# Fitting a nanobody to a bacterial acyltransferase

The site on this bacterial acyltransferase posed a problem of mixed chemistry. Its strands and loops placed nonpolar side chains beside acidic groups and exposed backbone. A binder had to cover the greasy surface while offering hydrogen bonds to any polar groups it took away from water.

Target sequence: MKKIFFLISKVIIPLFYSQKYLTGRWFQYPNVEGYKWCWKAVFLQKILGKNRKVPWPISGQIVVGNKDNIHFDINDLNNFQHYGCYFQNYRGNITLGKGTYIAPNVGIITENHDLLNLDLHQKAQDVVIGEQCWIGMN

Starting nanobody: QVQLQESGGGLVQAGGSLRLSCKASGITFSKYYMTWYRQAPGKERELVALIWISGTEFTVDSVKGRFTISRDNVQNTVYLEMNNLKPEDTAVYYCNAGLSGERDSYWGQGTQVTVSS

Predicted structure:
């Protein structure tokens, strides 16, 4: 059953997600957790359109401002499978250090308003999070 | 006072190589994440490569396999090895030093890289 699930998923799931994100420890047999995340997410994400443009499996309860401005190790794909996180990266980059865990309900903000000049949007400032960190929980 | 000084830029033919250096002073270099950015004329500044304090590196897809970032904590210097250069790599390259989770950072003045066809 587990082997059959893996083989079927390996054929079908790439129709919905970029192959780049279907690699690494979560997608190497006997680990099937990556494909489980894909099946859990695919209907809401790709059929109903919640986070449709994001090329990796992501919870509908997580917001990514710009899919091209967040950088992470594929082995940390688990950070997008829970809930409540807000990656505010419409113009600024967020780069997550390898092995870092982002707890549910964490916001990472790259943009501030320019309070001294309200006619100009403040330029985004990139955020780099260290490796092997636990981020969140107060 | 913090100072980041880039060097190693210049004019090179397509397919050629350059090594950029950025020497830092006024910081505890080993505690800083070091980043290379570039800005081509008429374009926004873009991220190129980053190296964590551990030495683990990240490079953006457009230069992956061609550019390598490294650091030398003894010399307080970060490097960008640029190979198989293309005209689209022409830009001013900037060094940046930052601390984890902080949006404030330090910038160098930039070094020009020009790749002729």
């Amino acid at each position: 059953m587990k082997k059959i699930f893996f083989l079927i998923s390996k054929v079908i799931i790439p129709l919905f997600y970029s192959q780049k994100y279907l690699t690494g420890r979560w997608f190497q047999y006997p680990n099937v957790e990556g494909y489980k995340w894909c099946w859990k997410a695919v209907f809401l994400q790709k059929i109903l359109g919640k986070n449709r443009k994001v090329p990796w499996p992501i919870s509908g309860q997580i917001v990514v401002g710009n899919k091209d401005n967040i950088h992470f190790d594929i082995n940390d794909l688990n950070n997008f499978q829970h809930y409540g996180c807000y990656f505010q990266n419409y113009r600024g980059n967020i780069t997550l250090g390898k092995g870092t865990y982002i707890a549910p309900n964490v916001g990472i903000i790259t943009e501030n308003h320019d309070l001294l000049n309200l006619d100009l949007h403040q330029k985004a400032q990139d955020v780099v999070i260290g490796e092997q960190c636990w981020i969140g929980m107060n | 006072q913090v100072q980041l000084q880039e060097s190693g830029g210049g004019l090179v033919q397509a397919g050629g190589s350059l090594r950029l250096s950025c020497k830092a002073s006024g910081i505890t270099f080993s505690k800083y994440y070091m980043t290379w950015y570039r800005q081509a004329p008429g374009k926004e500044r873009e991220l190129v490569a980053l190296i964590w304090i551990s030495g683990t590196e990240f490079t953006v897809d457009s230069v992956k396999g061609r550019f390598t970032i490294s650091r030398d904590n003894v010399q307080n210097t970060v490097y960008l090895e640029m190979n198989n250069l293309k005209p689209e790599d022409t830009a001013v390259y900037y060094c940046n030093a930052g601390l984890s989770g902080e949006r404030d950072s330090y910038w160098g003045q930039g070094t020009q890289v020009t790749v002729s066809s």

Numbering runs sequentially along each chain, not by an antibody scheme. The site centred on target residues N93 to G97 and Q125 to E131, and the nanobody met it with its framework and all three binding loops, CDR1 to CDR3. All structures and binding effects described here were predicted by computation, not measured in a laboratory. Each mutant was made from, and compared with, the best design so far.

## 1. S54I/S100L/D104L

The mutant S54I/S100L/D104L ranked lower than the starting design. Binder S54 had hydrogen-bonded to target E131, binder S100 to the backbone of target G130, and binder D104 had grazed target Q125. The nonpolar replacements could not make those bonds, a possible cause, though the mutant had no reliable placement to inspect.

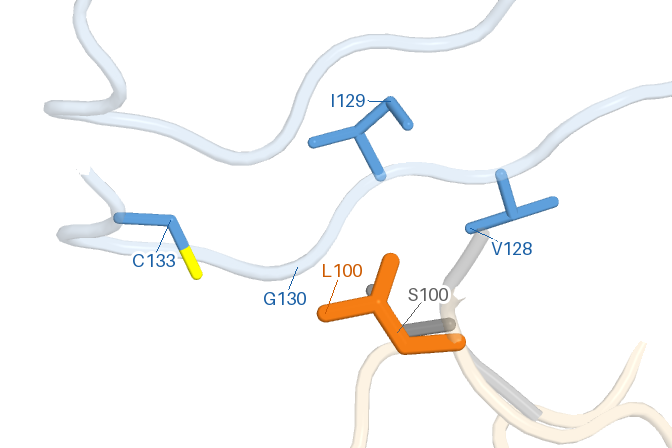
S100L overlaid on the earlier pose near target V128, I129, G130 and C133, with the old side chain gray, the new one orange and target residues blue. These views use one predicted model apiece and draw its polar contacts as dashes; the description keeps to bonds found in a majority of the models.

## 2. W52F/F58M/S100A

W52F/F58M/S100A was predicted to boost binding and became the best design so far. In CDR2, F52 kept tryptophan's packing against target T95, G97, V128 and E131, but gave up target L96, G130 and a hydrogen bond to the I129 backbone. Binder M58 took over the contact with target H71, now joined by framework L47. In CDR3, A100 lost serine's hydrogen bond and only brushed the target. Better packing may have outweighed the lost bonds, but no single substitution could be credited.

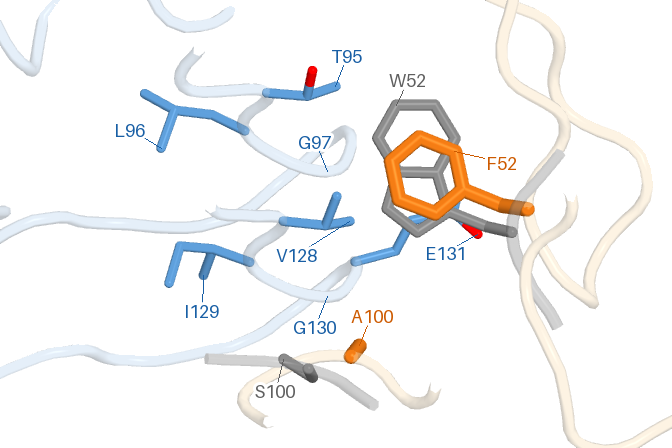
W52F and S100A with target T95 to G97 and V128 to E131.

## 3. F52W/M58F

The double reversion F52W/M58F ranked worse. Binder W52 regained target L96 but lost V128, and although binder F58 still met target H71, framework L47 no longer did. With alanine at binder position 100, the F52 and M58 pair was therefore preferred, perhaps because slimmer side chains let the surfaces settle together.

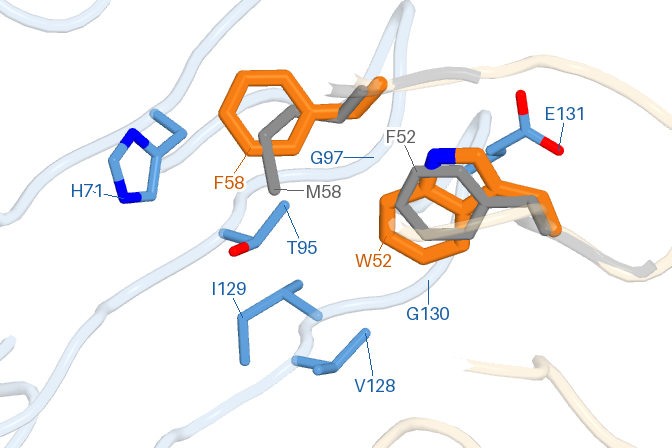
F52W and M58F with target residues including H71, T95, V128 and E131.

## 4. I53P/S105T

With I53P/S105T the nanobody ranked higher, and both substitutions were carried forward. Neither position 53 in CDR2 nor 105 in CDR3 made lasting contact with the target, before or after, so contacts did not explain the gain. Proline restricts the backbone and might have steadied CDR2, but it was not tested alone.

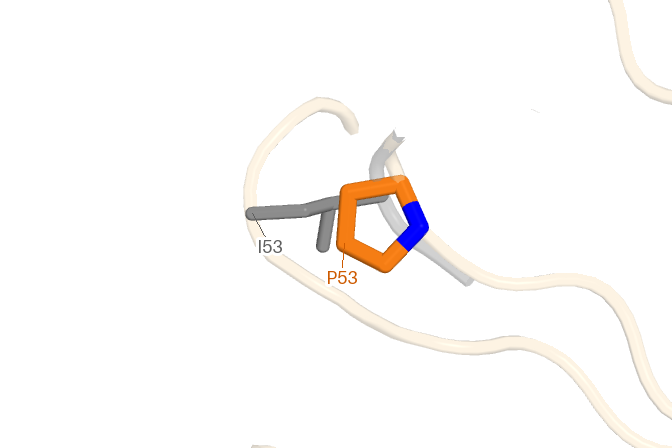
I53P, with no target residue near enough to be drawn.

## 5. Y33N/L50M

Y33N/L50M was predicted to diminish binding sharply. Y33 in CDR1 and L50 in CDR2 had both rested against target V128, with the leucine also reaching target T95. The mutant could not be placed with confidence. Poorer coverage of the valine was a plausible cause, and either substitution could have contributed.

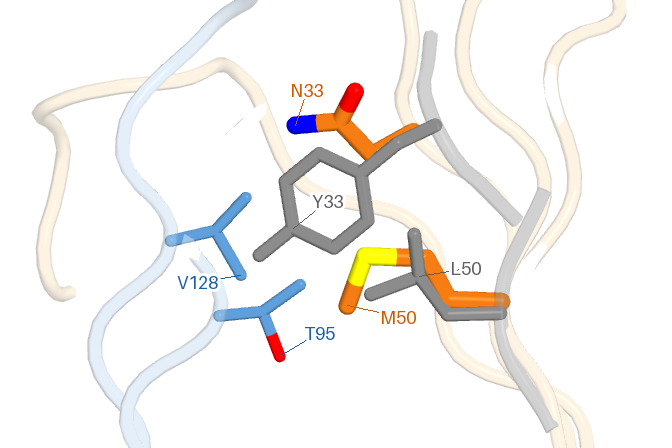
Y33N and L50M beside target T95 and V128.

## 6. Y33L

The single substitution Y33L ranked far lower. Tyrosine had packed against target V128, whereas leucine gave no dependable bound arrangement. Since leucine is also hydrophobic, greasiness alone seemed insufficient here, and the reach or flat face of the ring may have mattered.

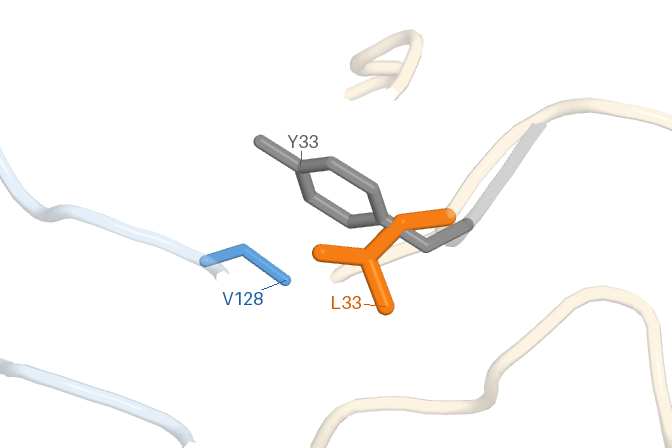
Y33L overlaid on the earlier pose beside target V128.

## 7. G101W/R103S

G101W/R103S, in CDR3, ranked far worse. Binder G101 had formed a backbone-to-backbone hydrogen bond with target V128, and binder R103 had by this stage bonded to the backbone of target I109. No convincing complex emerged for the mutant. Tryptophan may have crowded the backbone pairing, serine may have fallen short of arginine's partner, or both.

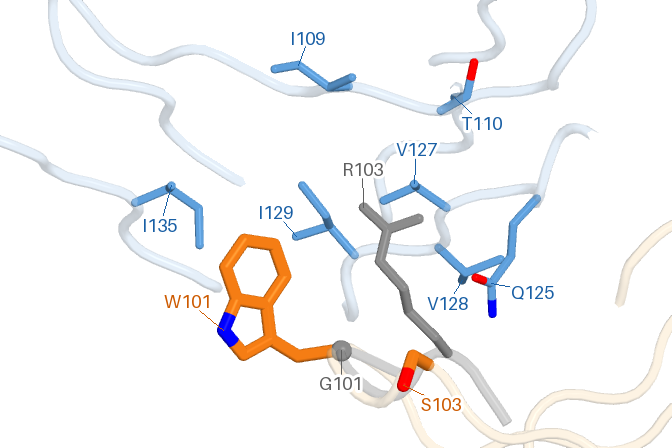
G101W and R103S with target residues including I109, Q125, V127 and V128.

## 8. A100I/R103P

The pair A100I/R103P was predicted to diminish binding. Binder I100 packed against target V128 and G130, which alanine had only skimmed. However, binder P103 lost the bond to target I109, and binder G101 lost its backbone bond to target V128. The added packing apparently did not repay the loss of hydrogen bonds along CDR3.

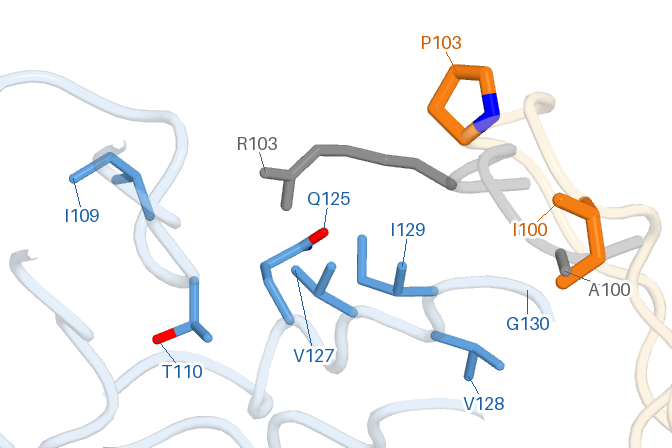
A100I and R103P with target residues including I109, V128 and G130.

## 9. F52R

F52R ranked far below the best design so far. The phenyl ring had lain across target T95, G97, V128 and E131. Arginine could in principle pair with that glutamate, yet the mutant's position on the target was uncertain. A flexible, charged chain was probably a poor replacement for the ring's packing.

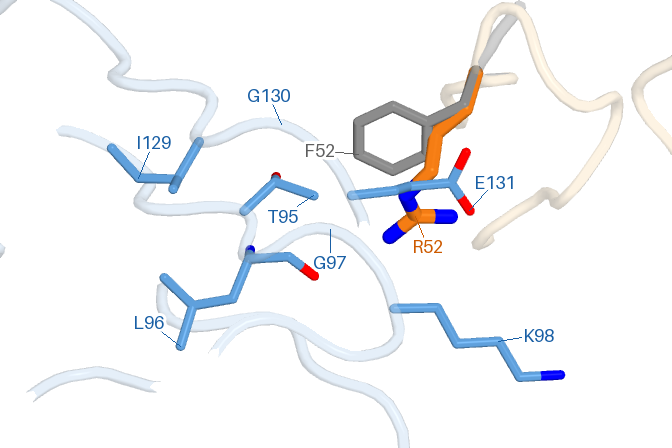
F52R overlaid on the earlier pose near target residues including T95, G97, K98 and E131.

## 10. M58L/L99R

Combining M58L/L99R gave a design that ranked lower. Binder L58 still packed against target H71, and binder position 99 had no persistent contact as either residue. The visible loss lay elsewhere, in the bond from binder R103 to the target I109 backbone. The new arginine might have shifted CDR3, although a poorer fit of leucine could not be excluded.

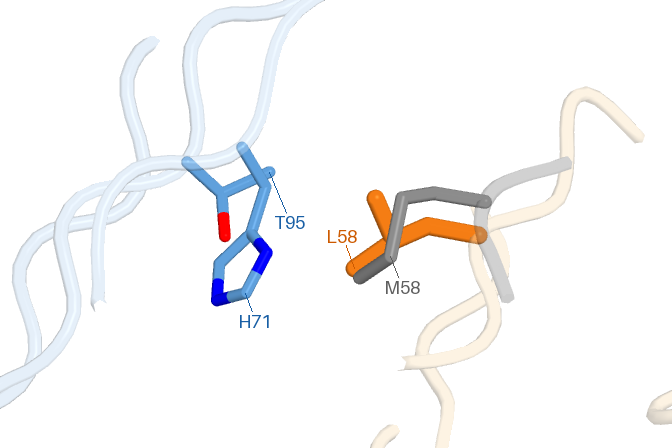
M58L beside target H71 and T95.

## 11. G101V

On its own, G101V was predicted to diminish binding greatly. Glycine's backbone bond to target V128 disappeared, valine found no stable contact, and binder R103 lost its bond to target I109. Valine branches right next to the backbone, which may have denied the loop the shape it needed for pairing.

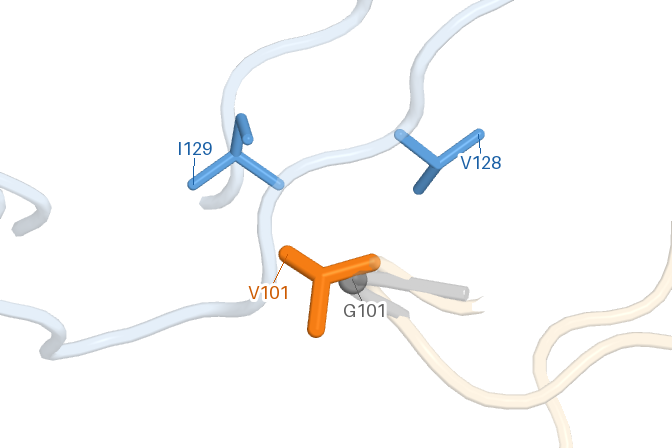
G101V beside target V128 and I129.

## 12. F52T/T56N/G101L

F52T/T56N/G101L ranked much worse. Binder F52 had covered the patch around target T95 and V128, binder T56 had touched target K98 and hydrogen-bonded to target E131, and binder G101 had paired with the target backbone. With all of these altered and no trustworthy model of the complex, the loss could not be traced to one substitution.

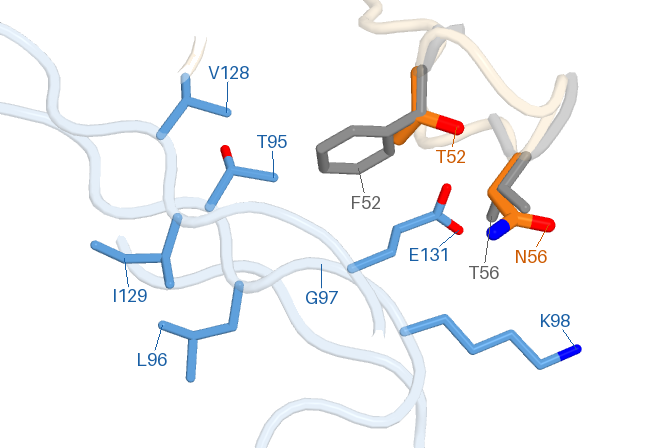
F52T and T56N overlaid on the earlier pose near target residues including T95, K98, V128 and E131.

## 13. Y33I

The Y33I mutant ranked far lower. Tyrosine's contact with target V128 gave way to an unresolved binding mode, as it had with leucine. This strengthened the inference that a shorter aliphatic side chain could not stand in for the ring.

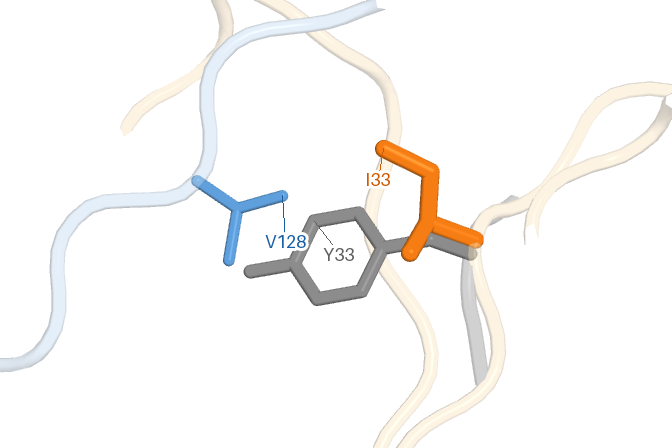
Y33I beside target V128.

## 14. L50F/S54T

Together, L50F/S54T were predicted to diminish binding substantially. Binder L50 had fitted against target T95 and V128, and binder S54 had bonded to target E131, but the mutant lacked a reliable placement. Both substitutions preserved the general chemistry while adding bulk, which suggested tight space at one or both positions.

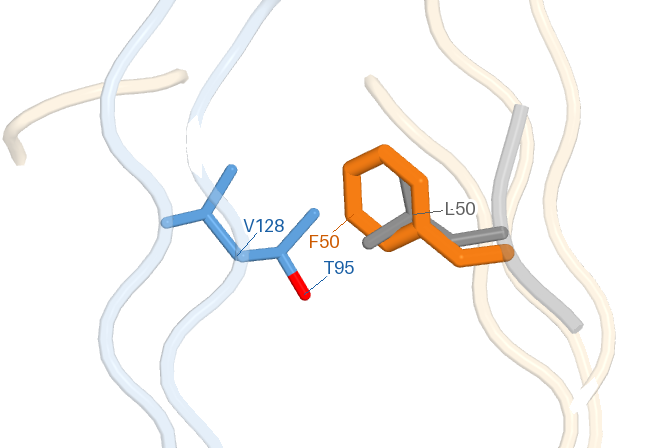
L50F beside target T95 and V128.

## 15. G101N

G101N ranked better and became the best design so far. Binder N101 kept the backbone pairing with target V128 and added a hydrogen bond to the backbone of target G130. The position therefore had room for a side chain. Unlike valine, asparagine is polar and unbranched at its first side-chain carbon, which probably let it reach a partner without disturbing the loop.

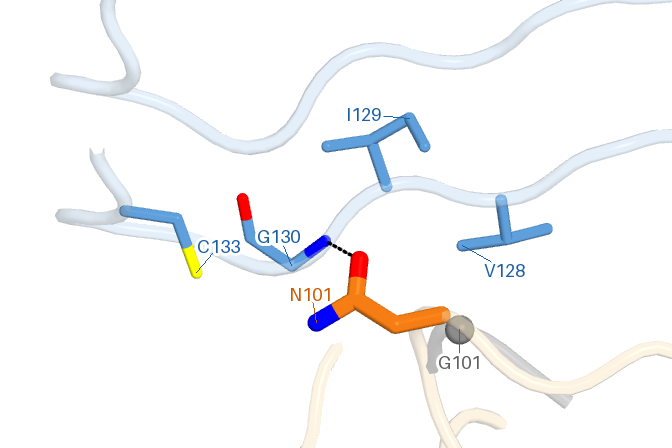
G101N with target V128, I129, G130 and C133.

## 16. Y33W

With Y33W, the design ranked far worse. Where tyrosine had leaned on target V128, tryptophan yielded no well-defined complex. Aromatic character alone was evidently not enough, and tyrosine's particular size or its hydroxyl may have been needed, though the contacts did not show which.

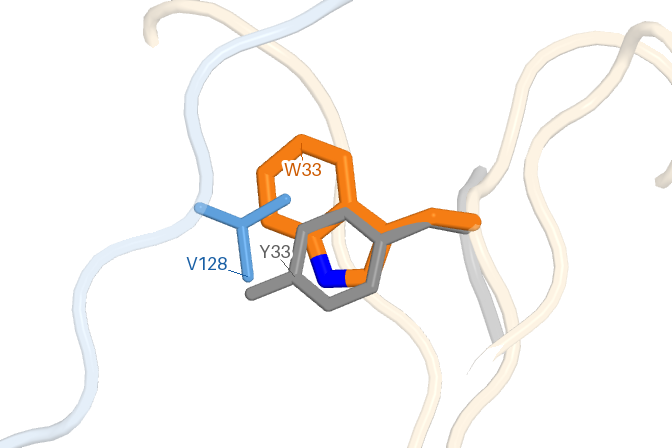
Y33W beside target V128.

## The final design and what this target wanted

The best design overall was mutant 15, which carried W52F/I53P/F58M/S100A/G101N/S105T. It ranked far higher than the starting nanobody, and its interface was predicted with moderate confidence.

Final sequence: QVQLQESGGGLVQAGGSLRLSCKASGITFSKYYMTWYRQAPGKERELVALIFPSGTEMTVDSVKGRFTISRDNVQNTVYLEMNNLKPEDTAVYYCNAGLANERDTYWGQGTQVTVSS

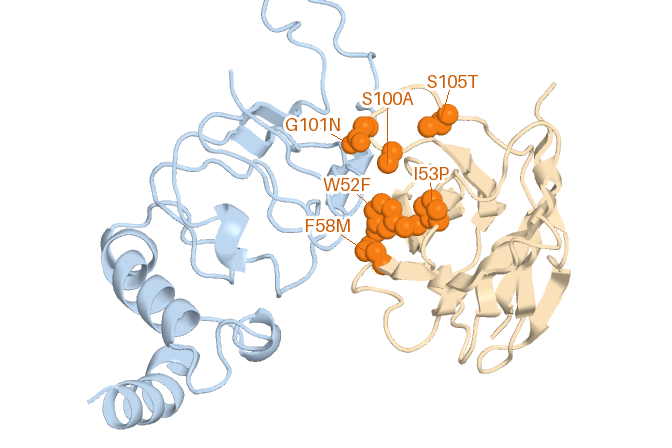
The whole final complex, with the target pale blue, the binder pale orange and side chains that differ from the start as orange spheres.

The predictions favored closely fitted packing around target V128 and T95, supplied by tyrosine at binder position 33, leucine at 50 and phenylalanine at 52. Beside this core, binder M58 and L47 covered target H71. Binder P53 and T105 were favored as a pair, without a direct contact to explain why.

Polar groups completed the modelled interface. Binder N101 paired its backbone with target V128 and also bonded to target G130, while the small hydroxyl side chains of binder S54 and T56 met target E131. In the final model, binder R103 made a backbone hydrogen bond to target Q125. Framework Y37 bonded to target D126 and framework D61 formed a salt bridge with target K20, although neither was varied.

The predictions disfavored leucine, isoleucine or tryptophan at binder position 33, arginine at 52 and valine at 101, along with combinations that enlarged positions 50 and 54 or cost CDR3 its backbone pairing. Overall, they favored side chains sized to the nonpolar patch, bordered by polar residues that satisfied the target's acidic groups and exposed backbone.